Scientist: The target is a putative OsmC-like protein from Kutzneria: MTVSVQRVGEGRFVARTASGATVDVGGPGFSPVELLEAALAACAAMTAEQLITRRAGADSTFTVVATGAEAEHEVRGVDVAFDLPADEPLATVVPRAVARACKVSRTVEHGAPVAVHLRPE

The starting nanobody, numbered sequentially along its chain, is: QVQLQESGGGLVQAGGSLTLSCAVSGLTFSDAVMGWFRQAPGKEREFVAAILVRVDFTYYTDSVKGRFTISRDNAKNTVFLQMNSLKPEDTAVYYCAARRPGFGGFLTARSSYDYWGQGTQVTVSS

The predicted pose of the binder on its target:
């Protein structure tokens, strides 16, 4: 799975997936930290979707809010919270389900190597 | 150890105002998720308002929107609930609740909060 980010103007970039989906980055678009937050929120939402819709119906809506704690050179942590009406059984089950199944949150929590390479010559 | 201490409850006439305070220690306040819940006699503890302290993001139950305001003072590690246009149905014990950053908590669910104060009584007379 590969994503590219192409500069299309001053401070303006476009991220593209292999399937052709795009997201604007820079300026009025997403910041890199907002993309990290969006990845965590989306992962939580997608993992919990069936649990929530079984109780609230196939047409139910809900929002997931991701909040990063930024420091000078890094994001120290990200809170991810569900914004929907009170439902104590869901509030008990959903955190466990997303913690077990979300690759994005597990990768962020455990850390992974990141390397920057330039083509030689 | 995390401690939450509410204050500011009391007796007030309908249409009046009160401000509740919740002093917090034992956690990194700027990262906290804070909430106010209330419990009327014979009812379960119910969600009132929440704040994501770092970003000042607030959320309210429908019955208090426009009347109640949740806020914080980072210097004092304190969360407030400003309650205006009070009604007799607002009569309850009000609890401050807190949790650290996490993954998948519900803003509106009491089970998503790990730490609780002892509560402060608010009584609104007709």
């Amino acid at each position: 799975m590969t994503v590219s980010v192409q500069r299309v103007g001053e401070g303006r970039f476009v991220a593209r997936t292999a399937s052709g989906a795009t997201v604007d980055v820079g300026g009025p678009g997403f910041s890199p930290v907002e993309l990290l937050e969006a990845a965590l929120a989306a992962c939580a939402a997608m993992t919990a979707e069936q649990l929530i819709t079984r109780r609230a119906g196939a047409d139910s809506t809900f929002t997931v809010v991701a909040t990063g704690a930024e420091a000078e050179h890094e994001v120290r942590g990200v809170d991810v919270a569900f914004d929907l009406p009170a439902d104590e059984p869901l509030a008990t089950v959903v955190p466990r389900a997303v913690a077990r199944a979300c690759k994005v949150s597990r990768t962020v929590e455990h850390g992974a190597p990141v390397a920057v390479h330039l083509r030689p010559e | 150890q995390v401690q939450l201490q509410e204050s500011g409850g009391g007796l007030v006439q309908a249409g009046g105002s009160l401000t509740l305070s919740c002093a917090v220690s034992g956690l990194t306040f700027s990262d906290a998720v804070m909430g106010w819940f209330r419990q009327a006699p014979g009812k379960e503890r119910e969600f009132v308002a929440a704040i994501l302290v770092r970003v000042d993001f607030t959320y309210y139950t429908d019955s208090v929107k426009g009347r109640f305001t949740i806020s914080r003072d980072n210097a004092k590690n304190t969360v407030f609930l400003q309650m205006n246009s009070l009604k007799p149905e607002d009569t309850a014990v009000y609890y401050c609740a807190a949790r650290r950053p996490g993954f998948g908590g519900f803003l509106t669910a009491r089970s998503s909060y790990d730490y609780w104060g002892q509560g402060t009584q608010v009584t609104v007379s007709s």

All structures and binding effects here are computed, not measured.

What would you expect F106T, in the binder's CDR3, to do to binding?

Colleague: Probably weaken it greatly. F106 nestles among target F82, L84, L90, A91 and V94, and with threonine no reliable complex is predicted. A small polar side chain presumably cannot fill that hydrophobic pocket.

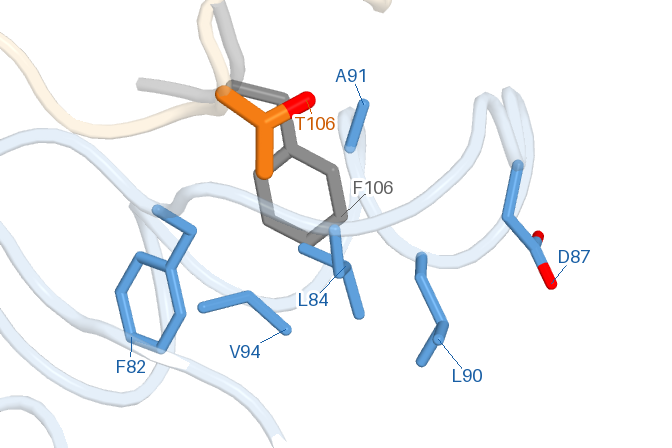
F106T overlaid on the earlier pose near target F82, L84, L90 and V94, with the old side chain gray, the new one orange and target residues blue. Dashes in these pictures mark polar contacts in a single prediction; the text goes by what most predictions agree on, which may be fewer bonds.

Scientist: Are R99K and A109Q, both in CDR3, likely to strengthen binding?

Colleague: No, they probably weaken it sharply. R99 forms a salt bridge with target D79, while A109 only grazes target E88 and A91. The mutant has no dependable pose. Lysine keeps the charge with a different reach, and glutamine adds bulk, but either could be responsible.

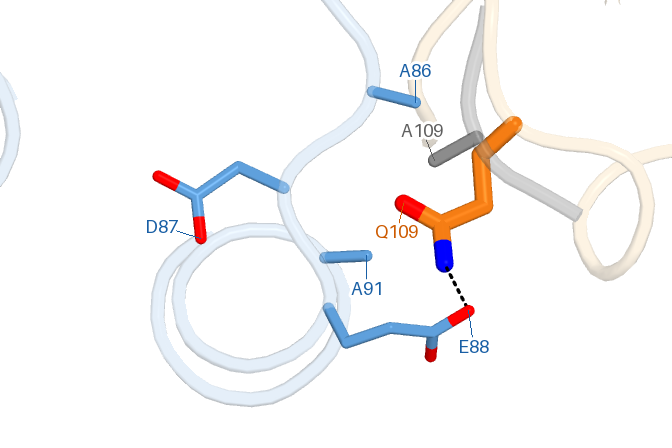
A109Q beside target A86, D87, E88 and A91.

Scientist: Which direction does affinity move with Y59N in CDR2?

Colleague: Strongly upward, by prediction. Tyrosine rests against target D83; asparagine keeps that contact and adds a hydrogen bond. Binder L107 also reaches D83, though binder G105 loses its backbone bond to target V80. A smaller side chain may fit better beside the aspartate. This mutant becomes the reference.

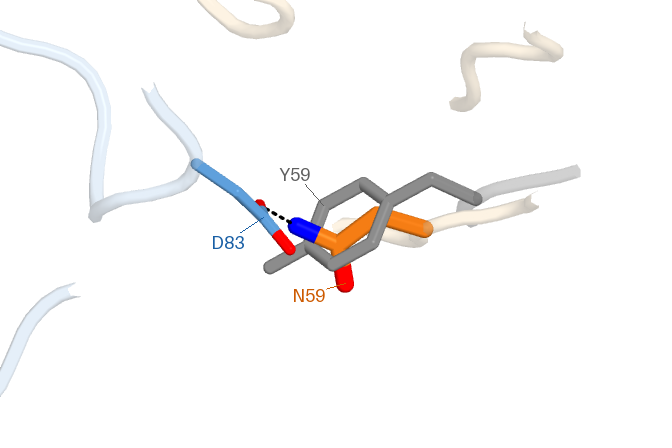
Y59N next to target D83.

Scientist: What should R99V with L107R, both in CDR3, do to binding?

Colleague: Probably weaken it severely, and no convincing complex emerges. Valine cannot make the salt bridge to target D79. Arginine replaces a leucine that lies on target A81 and D83 and pairs its backbone with target F82. This mutant cannot separate the two effects.

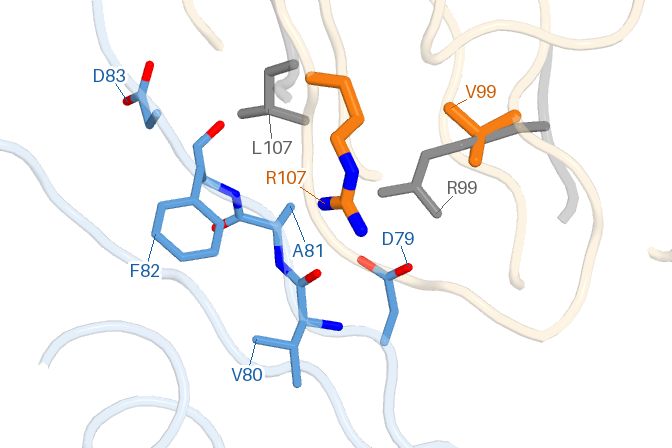
L107R and R99V overlaid on the earlier pose along target D79 to D83.

Scientist: Is L107R alone likely to strengthen binding?

Colleague: No, it probably weakens it greatly, again leaving no trustworthy pose, so this mutation is damaging enough by itself. Although target D83 offers an opposite charge nearby, the position seems to need leucine's compact, nonpolar cover over the target strand.

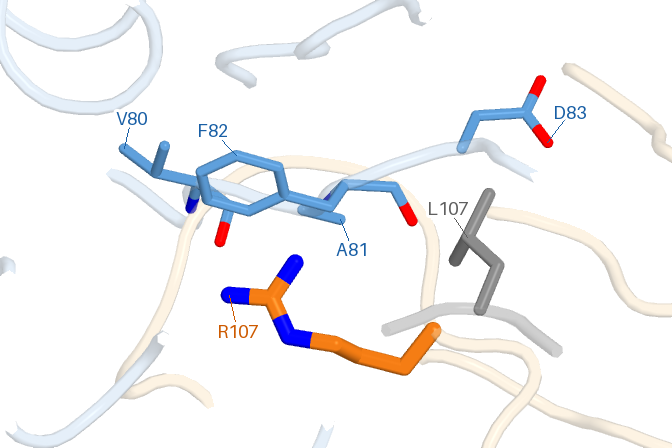
L107R overlaid on the earlier pose near target A81, F82 and D83.

Scientist: Which way does affinity go with G102S and F103W in CDR3?

Colleague: Downward, the prediction says. Serine retains glycine's backbone bonds to target D79 and V80. Binder F103 sits against target A44, V80, V98, C102 and S105, and tryptophan adds target L40 and A99. The contacts don't explain the decline, and neither mutation can be singled out.

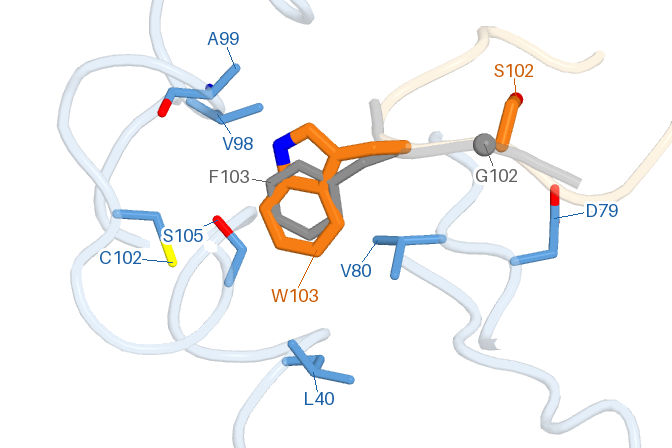
F103W and G102S among target L40, D79, V80, V98 and A99.

Scientist: What do you expect from G104F and G105I in CDR3?

Colleague: Probably much weaker binding. In the reference these glycines make backbone hydrogen bonds to target V80 and F82, respectively, and the mutant has no credible pose. Glycine permits close approach and unusual backbone angles, which either bulky replacement might prevent.

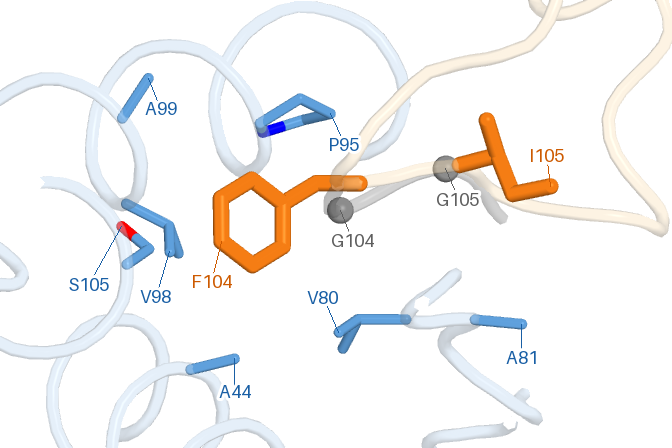
G104F and G105I near target V80, A81, P95 and V98.

Scientist: Is F106H in CDR3 likely to strengthen binding?

Colleague: No, it probably weakens it drastically. No reliable arrangement replaces phenylalanine's contacts with target F82, L84, L90, A91 and V94. Histidine keeps a ring but, like threonine, is smaller and more polar, which suggests this pocket needs a large hydrophobic group.

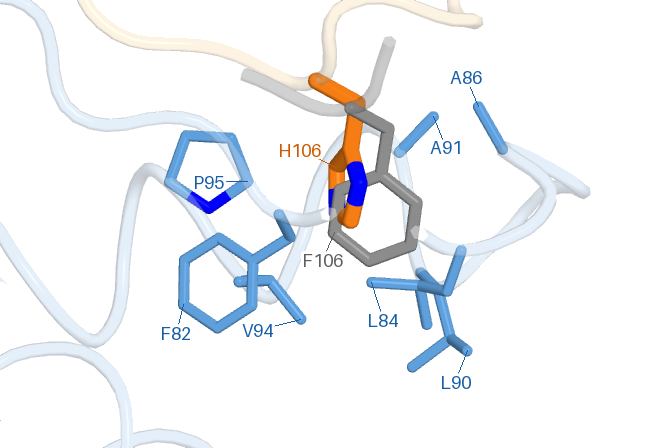
F106H near target F82, L84, L90, A91 and V94.

Scientist: Where does affinity move with F57K in CDR2 and G104F in CDR3?

Colleague: Far downward, as modelled. F57 touches target V65 and D83; lysine keeps the first contact and forms a salt bridge at the second. Binder F104 reaches target A44, V80, P95 and V98 but loses glycine's backbone bond to V80. Binder V55 also leaves target T67. The new contacts apparently don't compensate, though I cannot divide the blame.

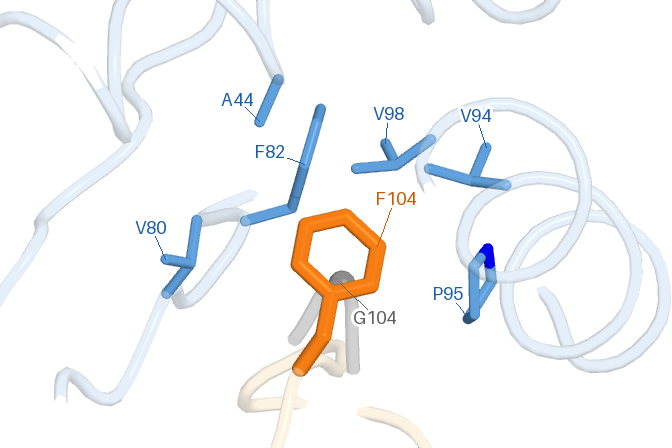
G104F against target A44, V80, P95 and V98.

Scientist: What would T108L in CDR3 do to the strength of binding?

Colleague: Probably weaken it. Threonine hydrogen-bonds to the backbone of target L84 and A86, in a loop. Leucine still touches A86 but has no hydroxyl and loses both bonds, a plausible cause. Binder F103 also slips away from target A44, V98 and C102.

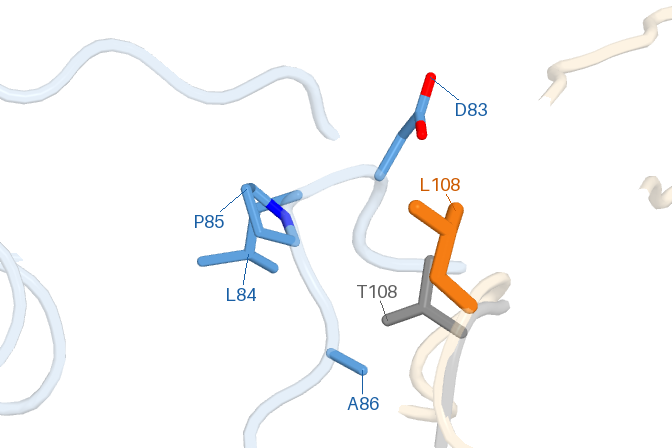
T108L beside target L84, P85 and A86.

Scientist: Is G104F by itself likely to strengthen binding?

Colleague: No, it probably weakens it greatly. The ring meets target V80, P95 and V98, but the backbone bonds from binder positions 102 and 104 to V80 disappear, as does binder R99's salt bridge with target D79. I infer that the bulk pushes CDR3 out of its close pairing with the strand.

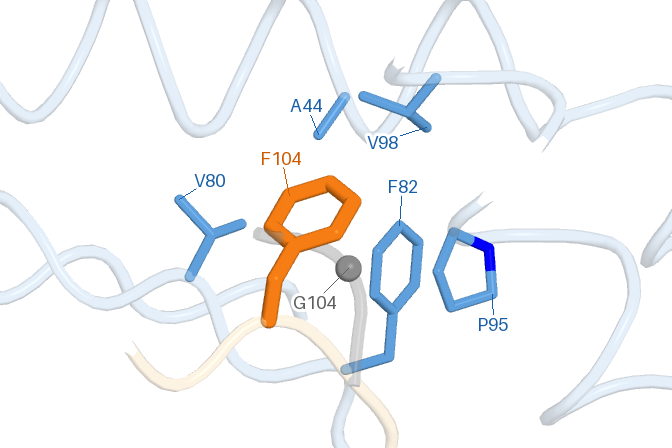
G104F near target V80, P95 and V98.

Scientist: Which direction does affinity take with R99W in CDR3?

Colleague: Steeply downward, in the prediction. Tryptophan trades the salt bridge with target D79 for contact with target V80 and A81, and binder P101 loses touch with D79. Arginine's long, charged side chain seems hard to replace, although the lysine and valine mutants each carried a second mutation.

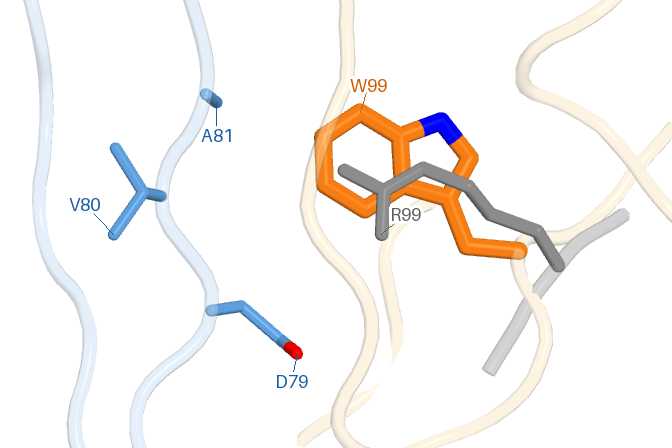
R99W alongside target D79, V80 and A81.

Scientist: What would you expect of F57Y in CDR2 with T108S in CDR3?

Colleague: Probably stronger binding. Tyrosine preserves the ring's contacts with target V65 and D83 and adds a hydrogen bond to D83. Serine, unlike leucine, keeps the bonds to the backbone of target L84 and A86. The extra bond may help, but neither mutation is tested alone. Both join the reference.

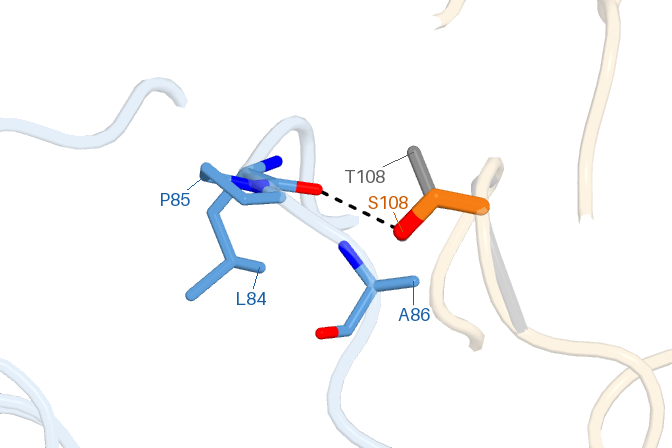
T108S beside target L84, P85 and A86.

Scientist: Are L52I in CDR2 and P101F in CDR3 likely to strengthen binding?

Colleague: No, they are probably neutral together. Isoleucine touches target V65 just as leucine does. Proline contacts only target D79, whereas phenylalanine also spreads over target T67, G68, A69, G77 and V78. That broader footprint brings no clear net benefit, so the reference stands.

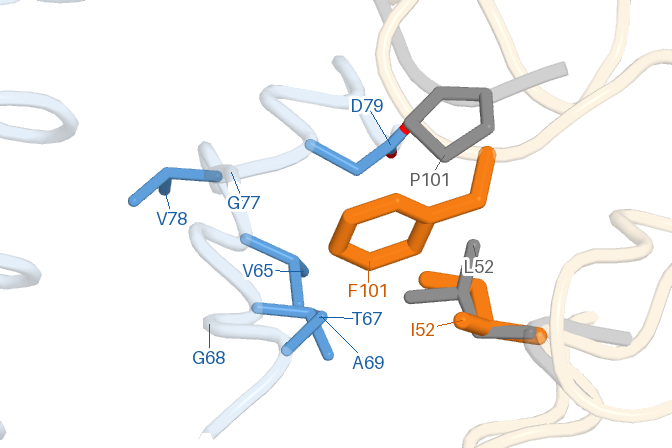
P101F and L52I near target V65, T67, A69, V78 and D79.

Scientist: Which way does affinity move with L52I and N59I, both in CDR2?

Colleague: Upward, by prediction. Binder I52 now reaches target T67 as well as V65. Binder I59 stays against target D83 without asparagine's hydrogen bond, so that bond appears dispensable here. Asparagine and isoleucine are both smaller than the original tyrosine, which may be what suits position 59. Neither mutation can take sole credit, and both enter the reference.

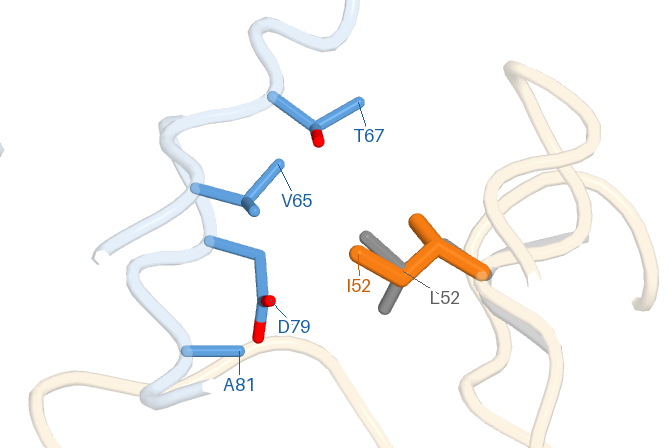
L52I near target V65 and T67.

Scientist: Which design is best overall?

Colleague: That last mutant, which differs from the start by L52I, F57Y, Y59I and T108S. It has a confidently modelled interface and is predicted to bind far better than the starting nanobody. Its sequence is: QVQLQESGGGLVQAGGSLTLSCAVSGLTFSDAVMGWFRQAPGKEREFVAAIIVRVDYTIYTDSVKGRFTISRDNAKNTVFLQMNSLKPEDTAVYYCAARRPGFGGFLSARSSYDYWGQGTQVTVSS

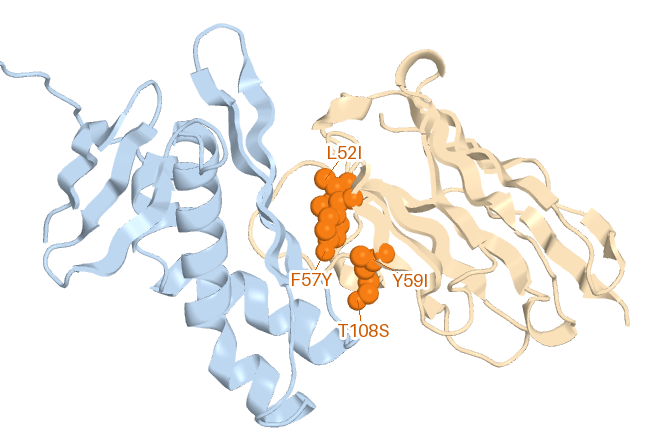
The final complex, with the target pale blue, the binder pale orange and the side chains that differ from the start as orange spheres.

Scientist: What does this target want from a binder?

Colleague: The predictions favor a CDR3 that pairs its backbone with the target strand around V80 and F82. That means keeping the binder's glycines, most clearly G104, and phenylalanines at 103 and 106 to fill the hydrophobic spaces between strand and helices. They favor arginine at binder 99 for target D79, leucine at 107 over target A81, and a small hydroxyl side chain at 108 for the target's loop backbone. The untested salt bridges from binder D31 to target R76 and binder R110 to target E88 also remain in the final model.

CDR2 appears more adaptable. The favored combination is isoleucine at binder 52 against target V65 and T67, tyrosine at 57 bonding to target D83, and a side chain smaller than tyrosine at 59. The predictions argue against polar replacements at binder 106, bulk at 104, arginine at 107, and giving up the salt bridge at 99 or the hydrogen bonds at 108 for extra nonpolar surface.